A methionine in a loop is the landmark of this site on the target, a bacterial BLUF domain-containing protein. The surrounding surface mixes hydrophobic side chains with charged ones, and the starting design is an 89-residue helical minibinder with a long, aspartate-rich loop.

Target sequence: MGYTICYISKAKDDLTESQIEEIFNKTYTENSLKSITGILLHGMGNFFQILEGEKNHILPLYEENIKNDERHSDIFEVINKPKDTAIFANYRTHFNIIRTNEQLEDVKKYLREHEINTTTDKFQRLLNSFIL

Starting binder: DLDKLLEKIFEKVVKKAYDLYEALKVDDDDDDDDDDGKPKPLSDAGFSILTNFVVQKFLKLVKDDKPDDDTVKIYFKLFFSVLKERRKQ

Modelled complex:
Amino acid sequence: MGYTICYISKAKDDLTESQIEEIFNKTYTENSLKSITGILLHGMGNFFQILEGEKNHILPLYEENIKNDERHSDIFEVINKPKDTAIFANYRTHFNIIRTNEQLEDVKKYLREHEINTTTDKFQRLLNSFIL
Amino acid sequence: DLDKLLEKIFEKVVKKAYDLYEALKVDDDDDDDDDDGKPKPLSDAGFSILTNFVVQKFLKLVKDDKPDDDTVKIYFKLFFSVLKERRKQ
Repeated sequence: MGYTICYISKAKDDLTESQIEEIFNKTYTENSLKSITGILLHGMGNFFQILEGEKNHILPLYEENIKNDERHSDIFEVINKPKDTAIFANYRTHFNIIRTNEQLEDVKKYLREHEINTTTDKFQRLLNSFIL
Repeated sequence: DLDKLLEKIFEKVVKKAYDLYEALKVDDDDDDDDDDGKPKPLSDAGFSILTNFVVQKFLKLVKDDKPDDDTVKIYFKLFFSVLKERRKQ
């Protein structure tokens, strides 16, 4: 019953740093309570998020809350399907807010050291485009 | 000099944008939910993401180089020239 969603979206143009930090803190707290693993970051005007966990938590969160959130638009789905494994299950705090370029490089290093497959390669290629 | 500026814009903005474009295009389901008998065009959302990335990456290049006002004008002229040439392709 593992499920994974990865998306990139266009952040609303007028979001302040304080508003972005508020999004980060609320997302971290809520995802941690639902045992959702993954990452969230904001850079180059875009959000990038990976959500891993139970389908019954992931799909409602995405379809009902994330897709309807006015603070971003133009959601591009990278992955939206069942997955047997959670790539970030053992990474740091399980669900992770990536705030600095040093933290982003740490994620990329983790992905390089993780099982090489189409999914991790795709994440690395996309993350290489971000500067925080 | 202008040639060095053009190379910088190409390497730091255009080439990186192309890498992102390619990464966005290959993101389909592996389980043969691929219904296209044709090349997969980038969706409207994908183009929006790519466009926003290109603009932001160019603005960061300008900001990091800390050019004087005259050089900023040159950066923008060259950037739009590069975008115009790509559109013709």

Every structure and outcome here is a computed prediction, and none has been checked at the bench.

That methionine is the target's M44. The binder's second helix lies against it and also meets target I8, N46 and D74, while the first helix touches target L126, S129 and F76. Swaps always refer to binder residues, and each variant is compared with the working design, the best one so far.

## Variant 1: D27Q and N52V

This pair is predicted to harm binding. Binder N52 packs against target K10 and G45 and hydrogen-bonds to N46 and the G45 backbone, whereas D27 only grazes target K122. Valine has no side-chain hydrogen-bonding groups, so N52V is the likelier culprit, but the swaps come together and the variant has no reliable pose to inspect.

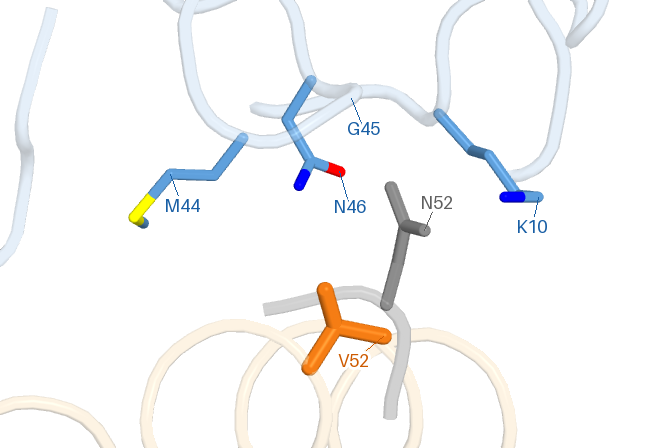
N52V near target K10, M44, G45 and N46, with the old side chain gray, the new one orange and target residues blue. The close-ups each come from a single predicted structure, whose polar contacts are dashed; a bond that most other predictions lack is treated as absent in the text.

## Variant 2: V26E

The V26E variant is predicted to bind more tightly than the working design. The loop valine only brushes target K122, while glutamate forms a salt bridge with R125 and a backbone hydrogen bond with K122. An acid plausibly suits this basic stretch of target helix. V26E joins the working design.

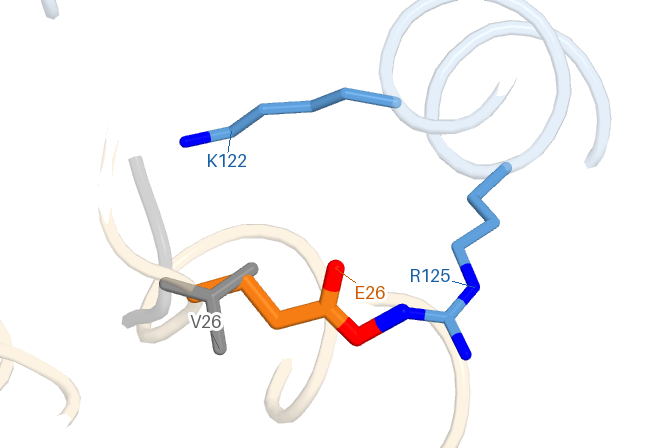
V26E beside target K122 and R125.

## Variant 3: A23T and D27P

With A23T and D27P, the binder is expected to bind much more readily. Threonine keeps alanine's packing on target R125 and L126, extends it to K122 and hydrogen-bonds to R125. P27 hardly touches the target, though proline may stiffen the loop, and binder D28 gains a salt bridge with target K81. Either swap could be responsible, and both carry forward.

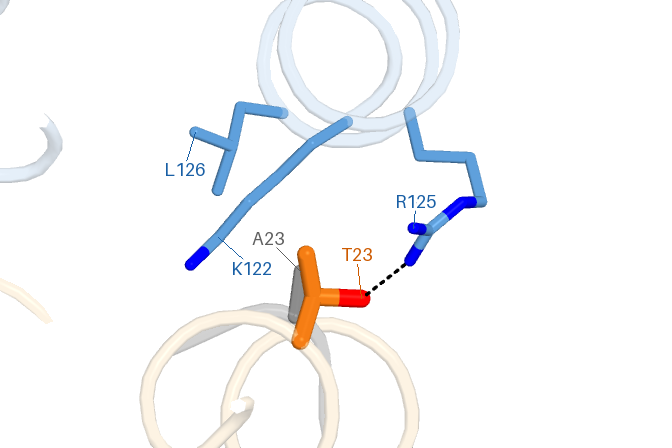
A23T with target K122, R125 and L126.

## Variant 4: L20F, S48E and I49V

For modelled binding, these three are very harmful, and no trustworthy pose emerges. In the working design, L20 rests on target S129, I49 packs against target I8, S9, N46 and F76, and S48 hydrogen-bonds to target D74. S48E puts an acid next to that aspartate, so repulsion is a reasonable but unproven explanation.

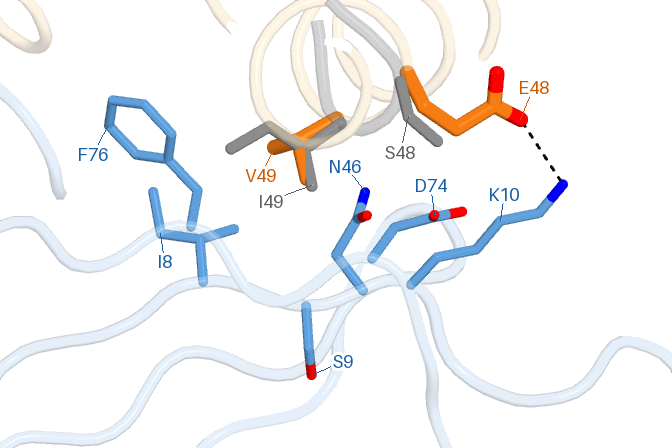
I49V and S48E near target I8, S9, N46, D74 and F76.

## Variant 5: D29L, F53P and K60Q

This variant is predicted to be far looser than the working design, and its placement is uncertain. It removes the D29 carboxylate that hydrogen-bonds to target T118 and T119, the F53 ring that lies against target M44, N46, S129 and F130, and the lysine touching target I131. Proline may also distort the second helix, but the blame cannot be divided.

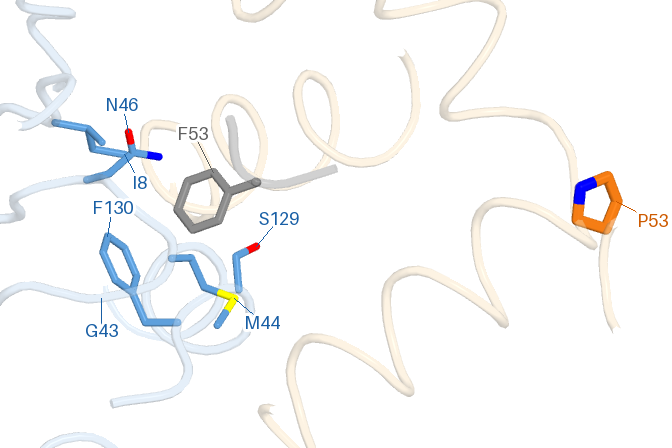
F53P, with the variant laid onto the earlier design's pose, near target M44, N46, S129 and F130.

## Variant 6: T23W, D30E and K57W

With these swaps, the binder is predicted to bind less readily. W23 reaches target I8, F76 and V78, but trades threonine's hydrogen bond with R125 for one to the K122 backbone. E30 loses the salt bridge to target K81, and W57 simply repeats lysine's contacts with target S129. Binder L20 and L42 also lose packing, so the bulk at position 23 may be displacing its neighbours.

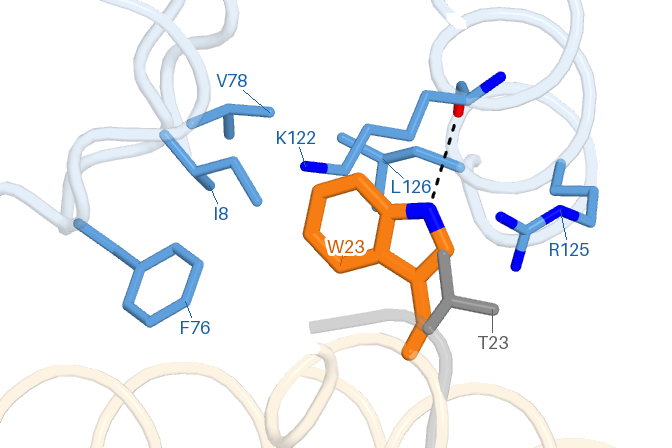
T23W among target I8, F76, V78, K122, R125 and L126.

## Variant 7: L20F and D28R

For predicted binding, this pair is inconsequential. F20 adds packing on target I8 and L126, while R28 exchanges aspartate's salt bridge with target K81 for one with E77. Both swaps may be neutral, or they may cancel. Neither is kept, but L20F now looks less likely to explain variant 4.

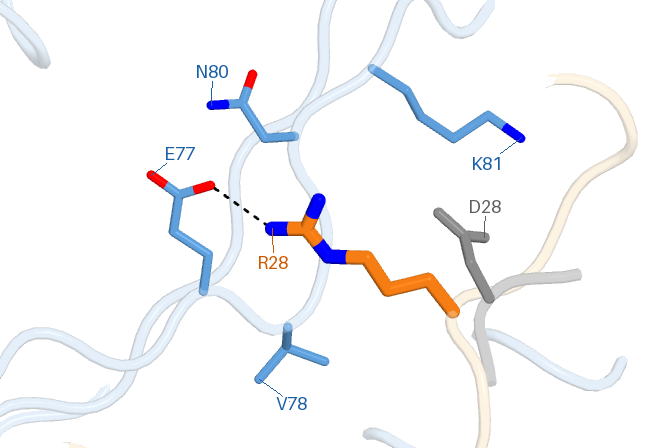
D28R near target E77, V78, N80 and K81.

## Variant 8: S43T, I49V and F76L

This variant is expected to bind more tightly than the working design. V49 stays against target I8 and S9 and keeps the backbone hydrogen bond with N46, but lets go of target F76, while binder F53 gains contact with I8. Position 43 only skims the target, and the binder's own residue 76 has no steady contact before or after. The contacts don't clearly explain the gain. All three swaps carry forward, leaving S48E the main suspect in variant 4.

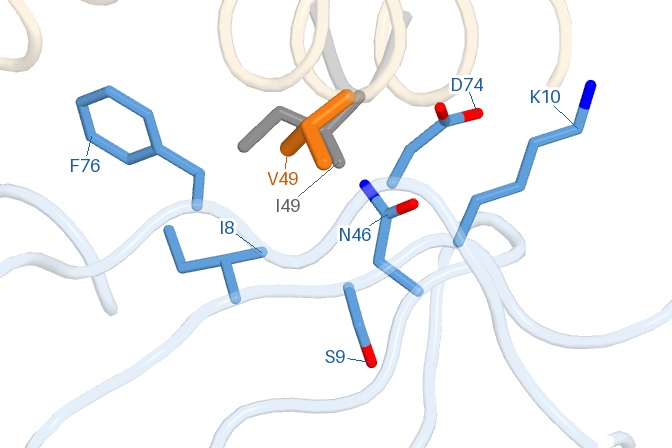
I49V near target I8, S9, K10, N46 and F76.

## Variant 9: D31T and D34E

With D31T and D34E, the binder is expected to bind far less readily. D31 only grazes target K81, K83 and N117, and neither new residue makes a steady contact. Binder F53 loses target I8, and binder K40 comes close to the like-charged target K122. A rearranged loop is possible, but the local contacts don't explain so large a drop.

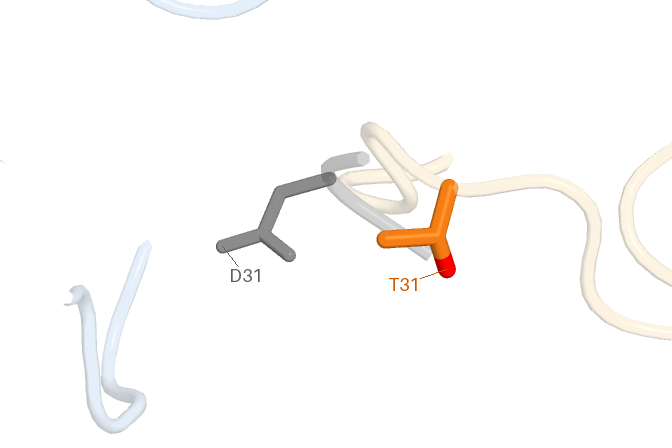
D31T, with the old binder laid onto the new pose and no target residue close enough to draw.

## Variant 10: F53I, K57A and D64G

In the model, this combination harms binding. F53 spans target I8, M44, N46, S129 and F130, and isoleucine retains only N46. A57 packs on M44, which lysine merely brushes, and position 64 stays off the interface. Binder V49 also loses its backbone hydrogen bond with N46, hinting at a shift of the helix.

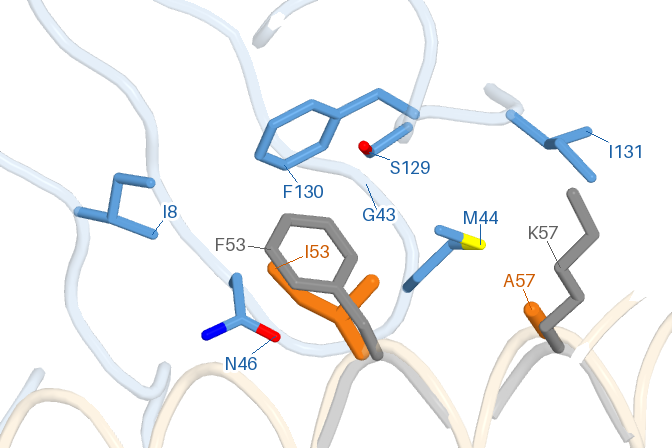
F53I and K57A near target I8, M44, N46, S129, F130 and I131.

## Variant 11: F53I

With F53I alone, predicted binding is far looser than for the working design. Isoleucine touches target N46, F130 and I131 but gives up I8, M44 and S129, and the V49 hydrogen bond disappears again. A side chain that branches close to the backbone may sit awkwardly here. This swap could account for variant 10's decline by itself.

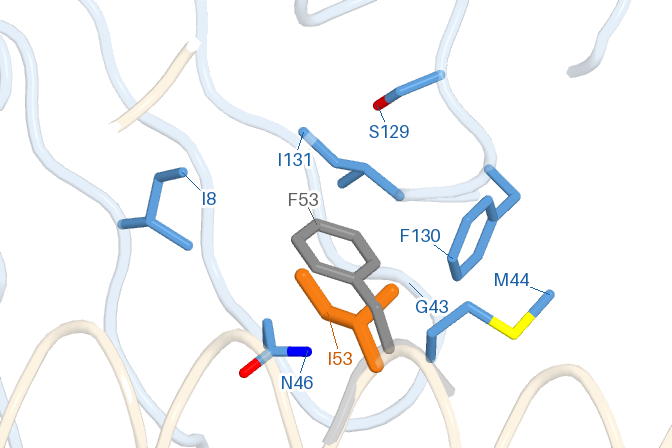
F53I with target I8, M44, N46, S129, F130 and I131.

## Variant 12: L24M and Q56N

With L24M and Q56N, the binder is predicted to bind more readily. M24 packs on target F76, as leucine does. N56 keeps glutamine's packing on target M44 and adds a hydrogen bond to its backbone, suggesting that the shorter amide fits the distance better. That is the visible gain, though neither swap is tried alone. Both enter the working design.

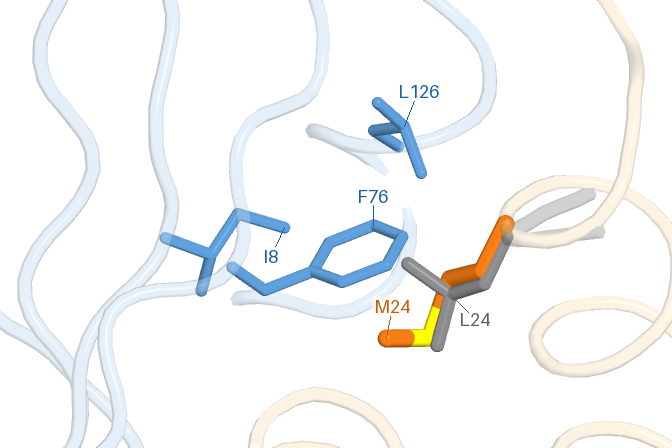
L24M beside target I8, F76 and L126.

## Variant 13: A45K

For computed binding, A45K is very harmful. Alanine sits against target D74, and lysine touches both D74 and I75 without forming a salt bridge. Binder K60, farther along the helix, loses target M44. The position may be too tight for a long side chain, even one of complementary charge.

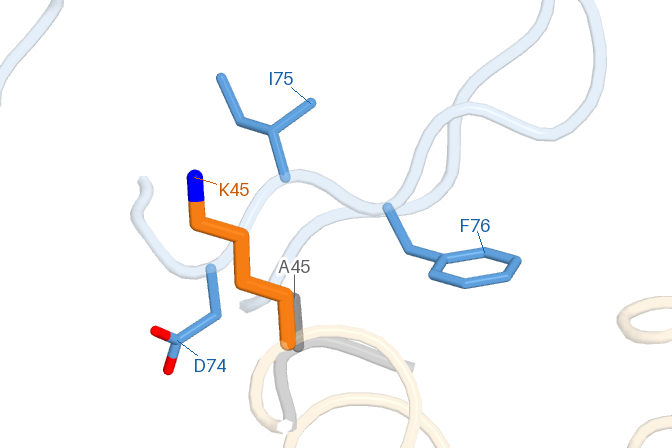
A45K near target D74, I75 and F76.

## Variant 14: S48N

The S48N variant is predicted to be indistinguishable from the working design. Asparagine packs on target D74 and hydrogen-bonds to it just as serine does, so either small, neutral donor seems adequate. Serine stays.

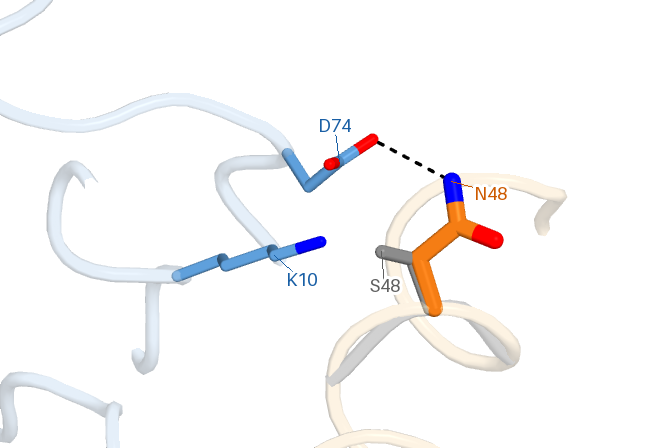
S48N beside target K10 and D74.

## Variant 15: T23E and K60I

With this pair, the binder is expected to bind much less readily. E23 forms salt bridges with target K122 and R125, but binder E26 loses its own bridge to R125, so the acids may be competing. I60 keeps target M44 and loses I131. Either change could drive the decline.

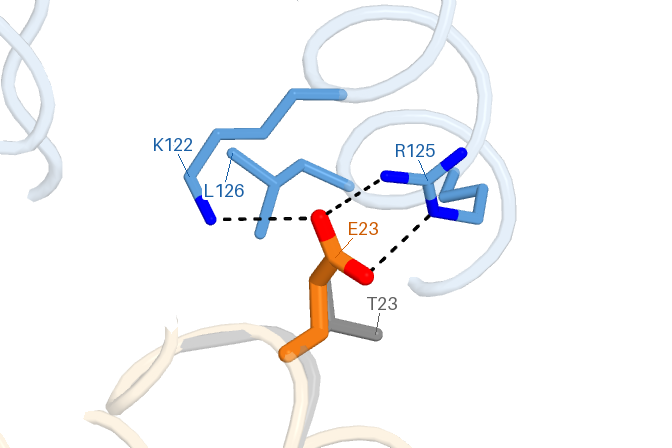
T23E with target K122, R125 and L126.

## Variant 16: K40R, S48N and F53A

For predicted binding, these swaps make no real difference. A53 retains only target F130 from the ring's broad footprint, N48 keeps the hydrogen bond to target D74, and R40 moves near the like-charged target K122. Binder T43 and V49 gain packing on target F76 and K10 respectively, which may compensate. The working design is unchanged.

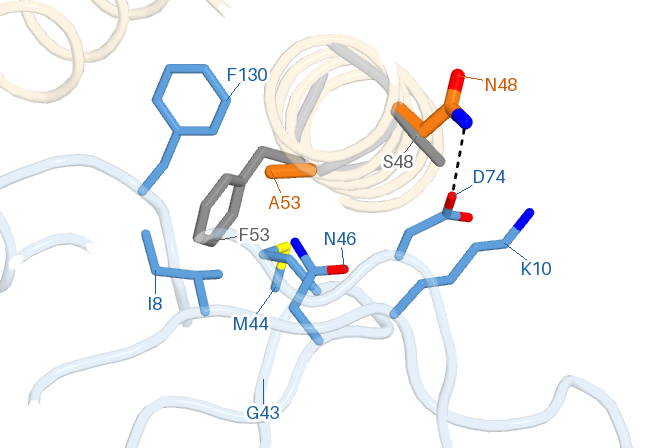
F53A and S48N near target I8, K10, M44, N46, D74 and F130.

## Variant 17: K40R and F53A

This variant is expected to be on a par with the working design. A53 only grazes target M44 and N46. R40, although still near K122, packs on target V78 and hydrogen-bonds to the backbone of E77 and V78, where lysine has no steady contact. Arginine may offset the missing ring, or alanine may simply fit the helix better than isoleucine does. Neither swap is kept.

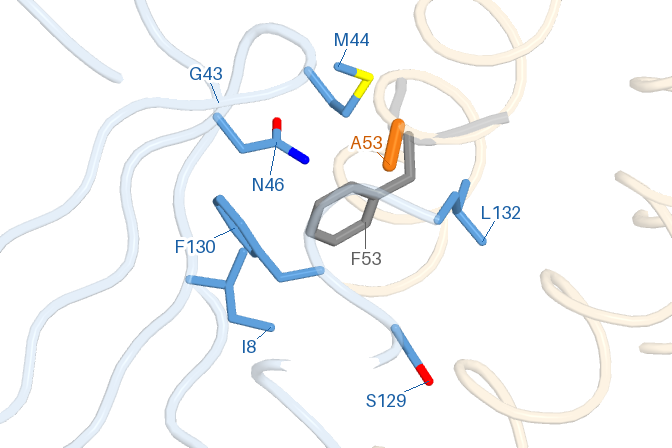
F53A near target I8, M44, N46, S129 and F130.

## What the target wants

The best design is variant 12, which carries A23T, L24M, V26E, D27P, S43T, I49V, Q56N and F76L. It has a confidently modelled interface and is predicted to bind far better than the start.

Final binder: DLDKLLEKIFEKVVKKAYDLYETMKEPDDDDDDDDDGKPKPLTDAGFSVLTNFVVNKFLKLVKDDKPDDDTVKIYLKLFFSVLKERRKQ

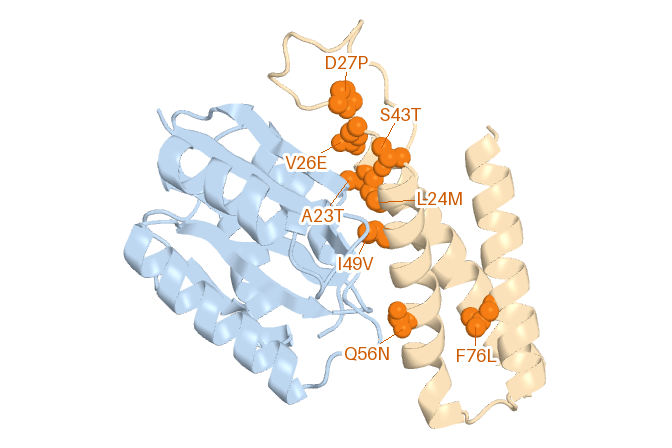
The final complex, with the target pale blue, the binder pale orange and side chains that differ from the start as orange spheres.

Along the binder's second helix, the predictions favor compact side chains: alanine at 45 and serine or asparagine at 48 against target D74, and valine at 49 on target I8 and S9. Asparagines at 52 and 56 supply hydrogen bonds around target M44, G45 and N46. Phenylalanine at 53 covers the neighbouring hydrophobic patch, though alanine is tolerated alongside K40R.

On the first helix and loop, they favor threonine at 23 and glutamate at 26 for target R125 and K122, hydrophobic residues at 20 and 24, and an acidic loop facing target K81 and K83.

The clearest things to avoid are lysine at 45 and isoleucine at 53, each predicted to be very costly alone. Evidence from combined swaps also argues against tryptophan or glutamate at 23, glutamate at 48, valine at 52, proline at 53, and changing D31 and D34 together.